Designing a minibinder for cryptic neisserial protein 1

The target is cryptic neisserial protein 1 from Neisseria gonorrhoeae. Its site is mostly strands and loops, where aromatic and aliphatic side chains lie among charged ones.

Target sequence: AGFSQKDTPINTRYRETPEEAAAREFKEHTAELPPLPDAHSDGWFDIYVDENYGKQPKILLDSLQIMPAPDGSIRYILNIRSDKGYDNLTAEGIFCARSSIGFGNGKLSSYKVFGYGDTVNSRWIQPRNAEWKPIGGTLGRNDALRAVLYQAFCEGGVPADTQGLVQRLKERAGRYAPSMKPHDK

Starting binder, 65 residues: MKIVDLSDDEIYEQYGPALLYALASGDDKAGDFLKKLSAEELKILIEKFPNFEEELKKILKRKSK

Co-folded model of the target and the binder:
């Protein structure tokens, strides 16, 4: 941006190879949000966080997508229904980091809110300055929910398709999800 | 009429869109009405809008000082 054509070599110092860059490259895929879903339709899966969470979080199974490379994030719609039954819809995504080795600003497992559901006016309200935020970087209760989703979707590798995501939710994020205790045999 | 005089459904319907716009815009003035609410009124909003619990609790914390 400030260089003349004759100054280009200085920026070719040793850095990652193209293969290393591609392995860590994340580029968000732009997608239109679906119509605001009915918060009371069939197809909402109840997410279990803990006994004292105090909210009724649900995820719409038909909203699950795995975005194409180089995005690779998992997109979904949540209803974080309040304890008193008031619906709170969001359209979100989770990026599952592949490796713990960071280069420069290597991307950690993160989430981003793409829309807030305005149930009064039946529309999405999209954040102007939405950003990917690391999962586990806060102590807020909404972060606890994303930790559960991270465990379901990311740990052990992202499933190949949306049916695999559904199975992961059933195995890891429901109230009676099976325990992975080694000695229960 | 203050938020305390509204039914639970009226609070959700009247403050929901305004809260969503305030959070989506990032505009300081969009949230000015929240600064005028009492601590009790803010707790009511937290109960109905768990997606914004952290933001609303920050405002509530200032009022408890």
């Amino acid at each position: 941006a400030g260089f003349s054509q004759k100054d280009t070599p200085i920026n070719t110092r040793y850095r990652e190879t193209p293969e290393e860059a591609a392995a860590r490259e994340f580029k968000e895929h732009t997608a239109e949000l679906p119509p605001l879903p009915d918060a009371h339709s069939d197809g909402w899966f109840d997410i279990y966080v803990d006994e004292n969470y105090g909210k009724q979080p649900k995820i719409l199974l038909d909203s699950l997508q795995i975005m194409p490379a180089p995005d690779g994030s998992i997109r979904y719609i949540l209803n974080i229904r309040s304890d008193k039954g008031y619906d709170n819809l969001t359209a979100e995504g989770i990026f599952c980091a592949r490796s713990s080795i960071g280069f420069g600003n290597g991307k950690l497992s993160s989430y981003k809110v793409f829309g807030y559901g305005d149930t009064v006016n039946s529309r999405w309200i999209q954040p102007r300055n939405a950003e990917w935020k690391p999962i586990g970087g806060t102590l807020g209760r909404n972060d606890a929910l994303r930790a559960v989703l991270y465990q379901a979707f990311c740990e052990g590798g992202v499933p190949a398709d949306t049916q695999g995501l559904v199975q992961r939710l059933k195995e890891r994020a429901g109230r009676y999800a099976p325990s992975m205790k080694p000695h229960d045999k | 009429m203050k938020i305390v005089d509204l039914s639970d459904d009226e609070i959700y319907e009247q403050y929901g869109p305004a809260l969503l716009y305030a959070l989506a815009s990032g505009d300081d003035k969009a949230g000015d009405f929240l600064k005028k609410l009492s601590a009790e009124e803010l707790k009511i909003l937290i109960e109905k809008f768990p997606n914004f619990e952290e933001e609303l609790k920050k405002i509530l914390k200032r009022k408890s000082k």

The binder's first helix runs past target Y86, V120, Y116 and I125, while the loop between its third and fourth helices meets target I80, N88 and N142. All structures and outcomes here come from computation, and none is an experimental measurement. Each step is made on the best design so far and compared with it.

What does A24E do in the first helix, where the alanine shares a backbone hydrogen bond with target R128? Predicted binding is about the same, and alanine stays. The glutamate forms a salt bridge with target R123 and rests on I125, but the pose shifts and several backbone hydrogen bonds disappear, so gains and losses may cancel.

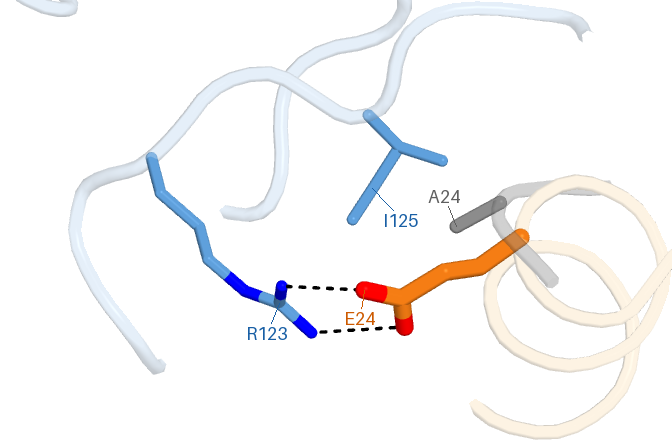
A24E with the old binder laid onto the new pose: old side chain gray, new one orange, and target R123 and I125 blue. The close-ups each come from a single predicted structure, whose polar contacts are dashed; only those that persist from model to model count as bonds in the text.

What about P50T, at a loop proline that lies against target K55, I80, S82 and N88 and bonds through its backbone to N142? The modelled interaction gets much weaker, and proline is retained. No reliable pose emerges, so new contacts cannot be read. Proline's ring may both fit this surface and hold the loop in shape.

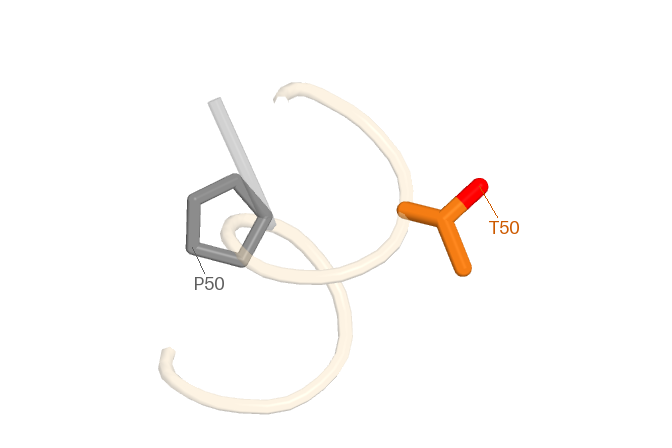
P50T with the old binder laid onto the new pose and no target residue close enough to draw.

How does K48I fare in the third helix, where lysine leans on target Y86 and its backbone bonds to N88? It is predicted to strengthen binding greatly and is carried forward. Isoleucine keeps both contacts, and binder N51 now packs against target N88. The contacts change little, but a compact, uncharged side chain plausibly suits the tyrosine ring better than a flexible, charged one.

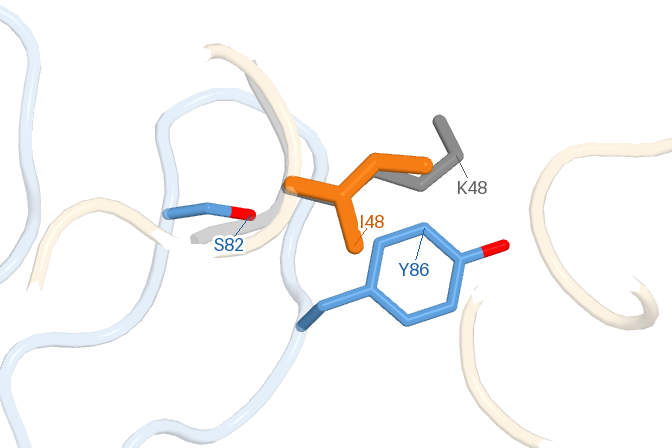
K48I beside target S82 and Y86.

What follows from D8E and S25E in the first helix? Binder D8 pairs with target K84 and touches Y86, while S25 only grazes target R128. Modelled binding holds level, and neither is kept. E8 preserves the aspartate's contacts and E25 adds a salt bridge to target R128, a pairing that may earn little if water competes for both charges.

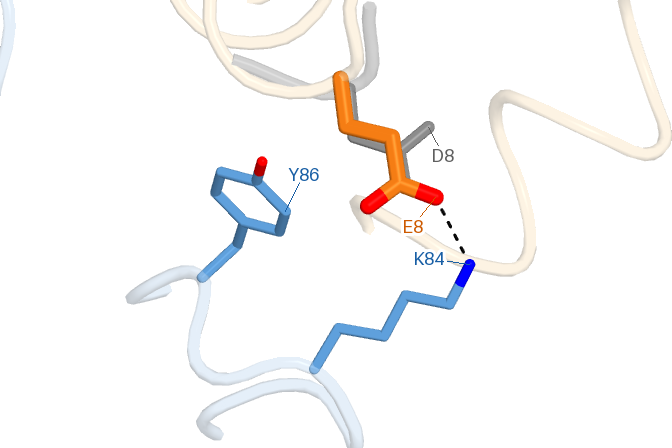
D8E with target K84 and Y86.

What happens with Y21N, S25E, N51V and E54D together? In the first helix, Y21 and S25 brush target I125 and R128 respectively. Loop residue N51 touches target N88 and bonds to its backbone, and E54 in the fourth helix pairs with target K133. The modelled interaction gets stronger, and all four are adopted.

N21 has no lasting contact, E25 lies on target I125, and D54 meets target G140. V51 packs against target N88 and Y116, its backbone bonding to N88 and N142. A better seated loop could explain the gain, though no single replacement can take the credit.

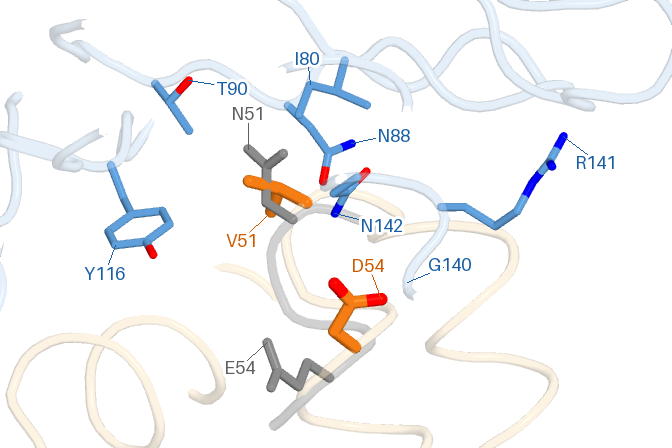
N51V and E54D among target I80, N88, Y116, G140 and N142.

What do K2S, near the chain's start, and K58I, in the fourth helix, do when neither lysine steadily touches the target? They are predicted to strengthen binding slightly, and both are kept. The new residues also stay off the target. Elsewhere, binder A24 meets target P127 and binder D28 pairs with target R128, so the effect is probably indirect.

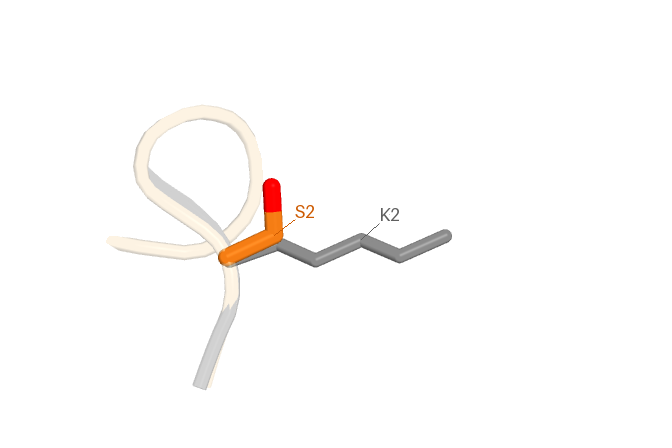
K2S, with no target residue near enough to show.

How do I11V, L20I and L23M in the first helix combine with G31M in the second? Only L20 has steady partners, target Y116, D118 and I125. The modelled interaction gets slightly stronger, making this the best design so far. I20 keeps those partners, and the other three remain out of contact. Binder E25 trades target I125 for a salt bridge with R128, and binder V51 reaches target I80, so a small resettling may be responsible.

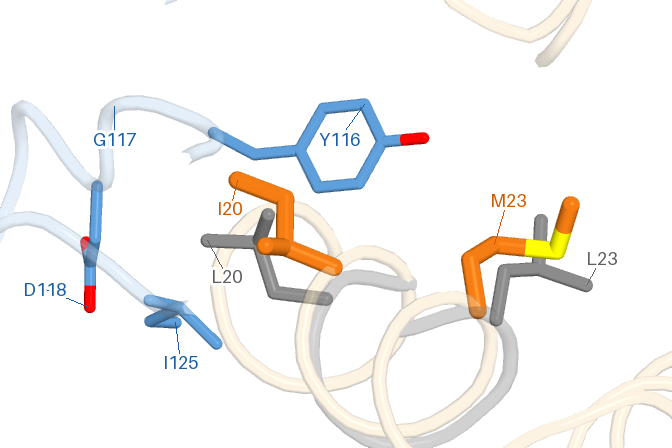
L20I and L23M with target Y116, G117, D118 and I125.

What comes of M1Q and V4L at the chain's start, K35R in the second helix and R62E in the fourth, all without steady target contacts? Predicted binding hardly moves, and the set is left behind. The new side chains find no partners either, which likely explains the result.

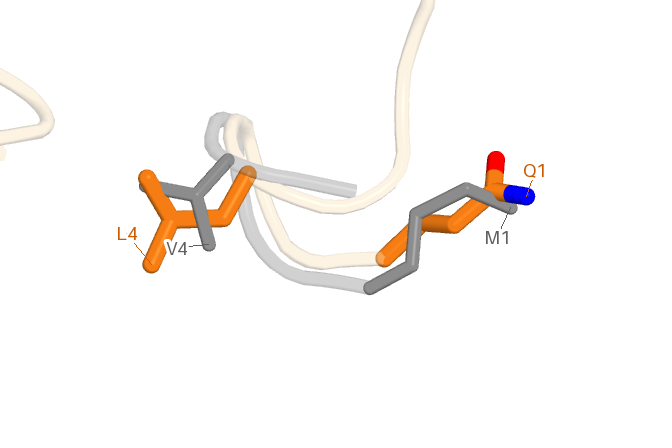
M1Q and V4L, with no target residue in drawing range.

What about D9V, N21D, V51W and D54S? Binder D9 packs and hydrogen bonds with target Y86, and N21 skims target R123 and I125. V51 sits against target I80, N88 and Y116, while D54 touches target G140 and bonds to the backbone of R141 and N142. The set is predicted to weaken binding greatly and is dropped.

V9 retains only a backbone bond to target Y86, and D21 and S54 make only faint contact. W51 reaches target L89 and G117 but leaves I80 and N142. Lost aspartate hydrogen bonds and extra bulk in the loop are both plausible causes.

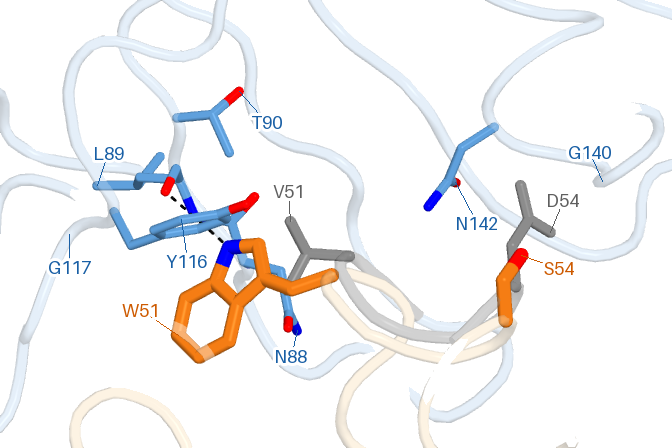
V51W and D54S with target N88, L89, Y116, G117, G140 and N142.

How does the design respond to E10Q, L34I, L37F and K57R, scattered along the binder? Only K57, in the fourth helix, even grazes the target, at R141. Modelled binding is essentially unchanged, and none is kept. No new side chain holds a contact. Binder D27 gains a salt bridge to target K133 as E25 loses its own to target R128, perhaps an even trade.

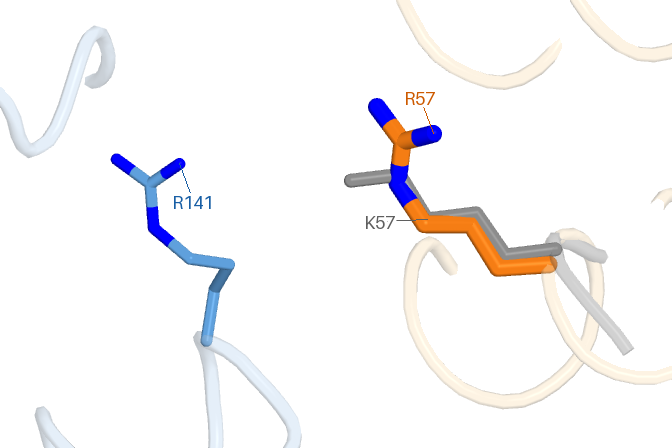
K57R near target R141.

What is the effect of D9V, I20K, F49G and D54L? Binder D9 holds target Y86, I20 covers target Y116, D118 and I125, loop residue F49 brushes target N88, and D54 bonds to the target backbone at R141 and N142. The modelled interaction gets much weaker, and the set is discarded.

V9 keeps only its backbone bond, and L54 loses contact. K20 stays on target Y116 and bonds to G117 but leaves D118 and I125. The backbone of G49 bonds to target K55 and N88, while neighbouring P50 loses its packing against target K55, I80 and S82. Glycine may loosen the loop and lysine may suit a largely hydrophobic patch poorly, but their effects cannot be separated from those of the lost aspartates.

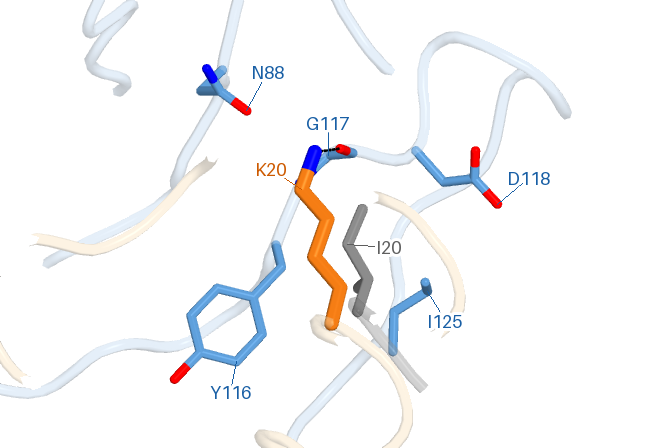
I20K with target N88, Y116, G117, D118 and I125.

Where do Y12T, I20H, V51Y and F52W lead? Binder Y12, in the first helix, lies on target Y86 and D87 and hydrogen bonds to D87 and T119. The other three share target Y116. The set is predicted to weaken binding and is not adopted.

T12 scarcely reaches the target, and H20 and W52 touch only Y116. Y51 extends to target T90 and R146, while binder P50 loses its hold on target I80 and N142. Larger rings may displace the loop, and thinner packing at position 20 may contribute.

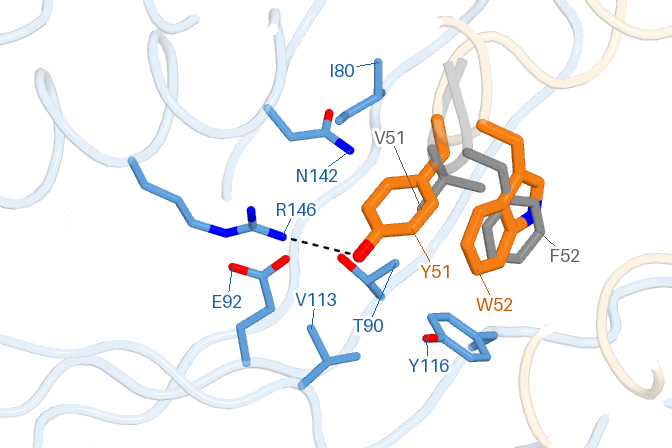
V51Y and F52W amid target I80, T90, Y116, N142 and R146.

What do E10Q and Q14V do at first-helix positions with no steady target partner? Predicted binding stays level, and neither is taken up. Both new residues remain out of contact, so the interface probably feels little difference.

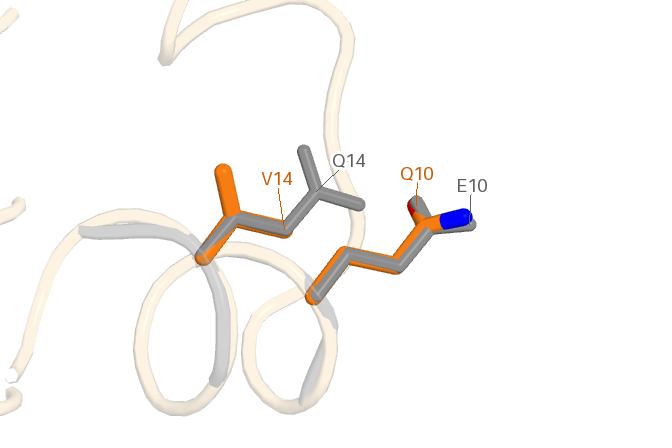
E10Q and Q14V, with no target residue close enough to appear.

How do N21D and E25M fare, given that N21 skims target R123 and I125 and E25 forms a salt bridge with target R128? The modelled interaction is about as strong, and the pair is set aside. D21 grazes target I125, and M25 lies along target R128. The salt bridge seems dispensable, perhaps because methionine can pack against arginine's long side chain.

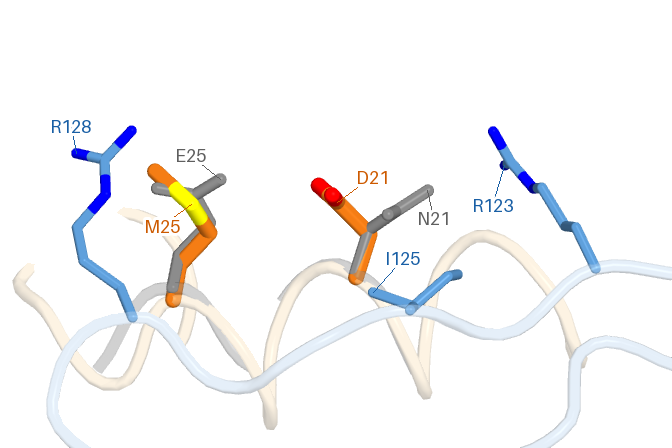
E25M and N21D with target R123, I125 and R128.

What does Y12T do alone, replacing the tyrosine that engages target Y86, D87 and T119? Predicted binding is about the same, and tyrosine remains. Threonine only brushes target Y86 and V120, and binder D9 stops packing against Y86. The contacts do not explain this tolerance, but it suggests that Y12T was not by itself behind the earlier decline.

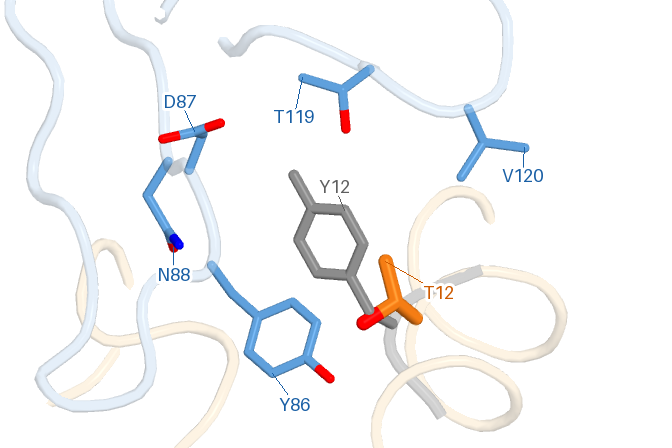
Y12T beside target Y86, D87, T119 and V120.

What happens when V51N restores the starting residue, where valine packs against target I80, N88 and Y116? Modelled binding shows no real change, and valine stays. Asparagine still touches target I80 and N88 and keeps the backbone bond to N142. Modest size may matter more here than hydrophobicity, and valine appears unnecessary for holding the earlier gain.

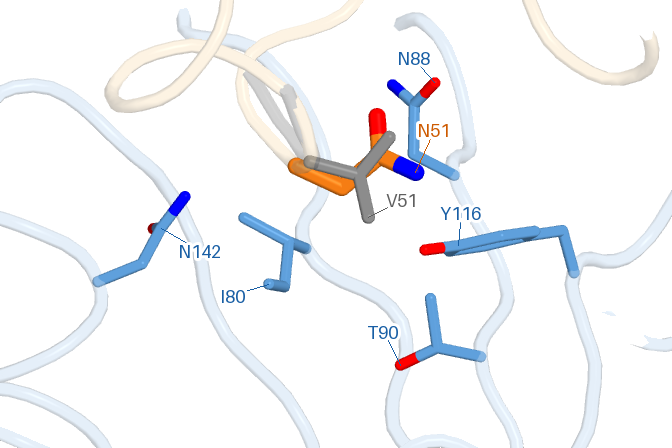
V51N among target I80, N88, Y116 and N142.

What about D9M and Y12N, at two residues that both lean on target Y86 and make side-chain hydrogen bonds to the target? They are predicted to weaken binding slightly and are not kept. M9 retains only the backbone bond to Y86, and N12 only packs against that residue. Since position 12 tolerates threonine, losing the hydrogen bond from D9's side chain is a reasonable suspect, though it is not isolated.

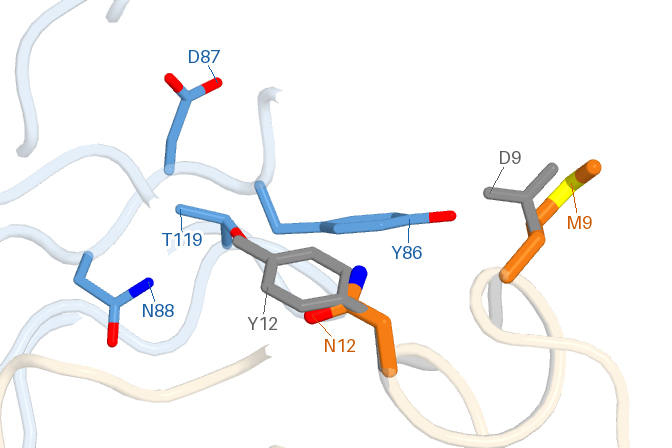
Y12N and D9M with target Y86, D87, N88 and T119.

What does L37F do by itself, in a binder loop with no steady target contact? Predicted binding is much the same, and leucine stays. Phenylalanine also makes no lasting contact, and added packing elsewhere, such as binder M23 on target Y116, brings no evident benefit.

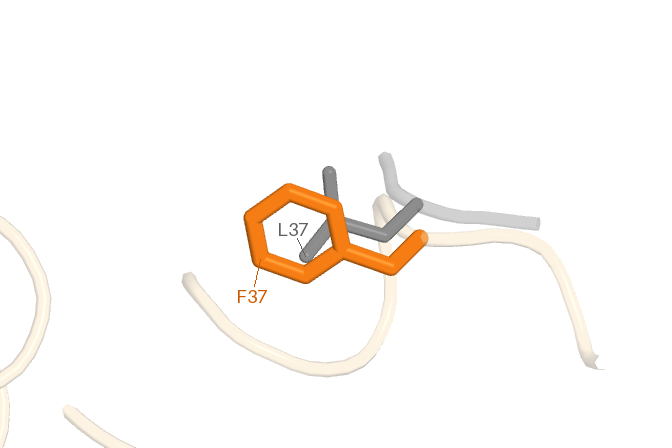
L37F, with no target residue near enough to draw.

The best design overall carries K2S, I11V, L20I, Y21N, L23M, S25E, G31M, K48I, N51V, E54D and K58I. It is predicted to bind far more strongly than the starting binder, and its interface is modelled with confidence.

Final sequence: MSIVDLSDDEVYEQYGPALINAMAEGDDKAMDFLKKLSAEELKILIEIFPVFEDELKIILKRKSK

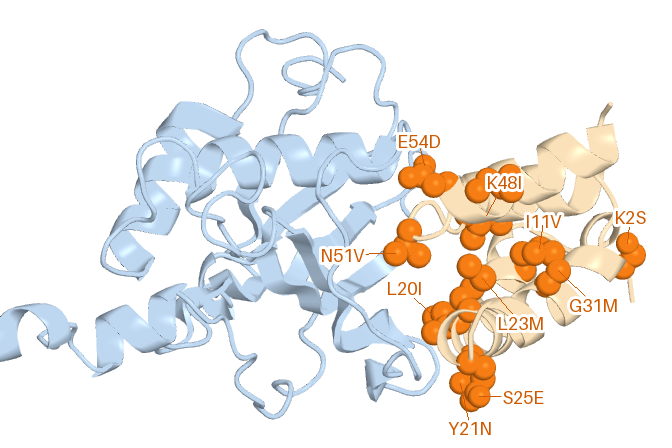
The final complex, with the target pale blue, the binder pale orange and side chains that differ from the start as orange spheres.

What does this target want from a binder? The predictions favor a well-seated segment from binder positions 48 to 54. The clearest evidence is for hydrophobic isoleucine at 48, against target Y86, and proline at 50, against target K55, I80, S82 and N88. Position 51 accepts a modest side chain, valine or asparagine. Grouped replacements suggest, less firmly, keeping the phenylalanines at 49 and 52, an aliphatic residue at 20 against target Y116 and I125, and aspartates at 9 and 54 to hydrogen bond with target Y86 and the backbone of R141 and N142.

The predictions argue against threonine at 50 and, with the doubt that attends combined replacements, against glycine at 49, large rings at 51, and lysine or histidine at 20. They give little reward for extra salt bridges to target R123 or R128, and binder Y12 shows that a residue can look thoroughly engaged yet be replaceable.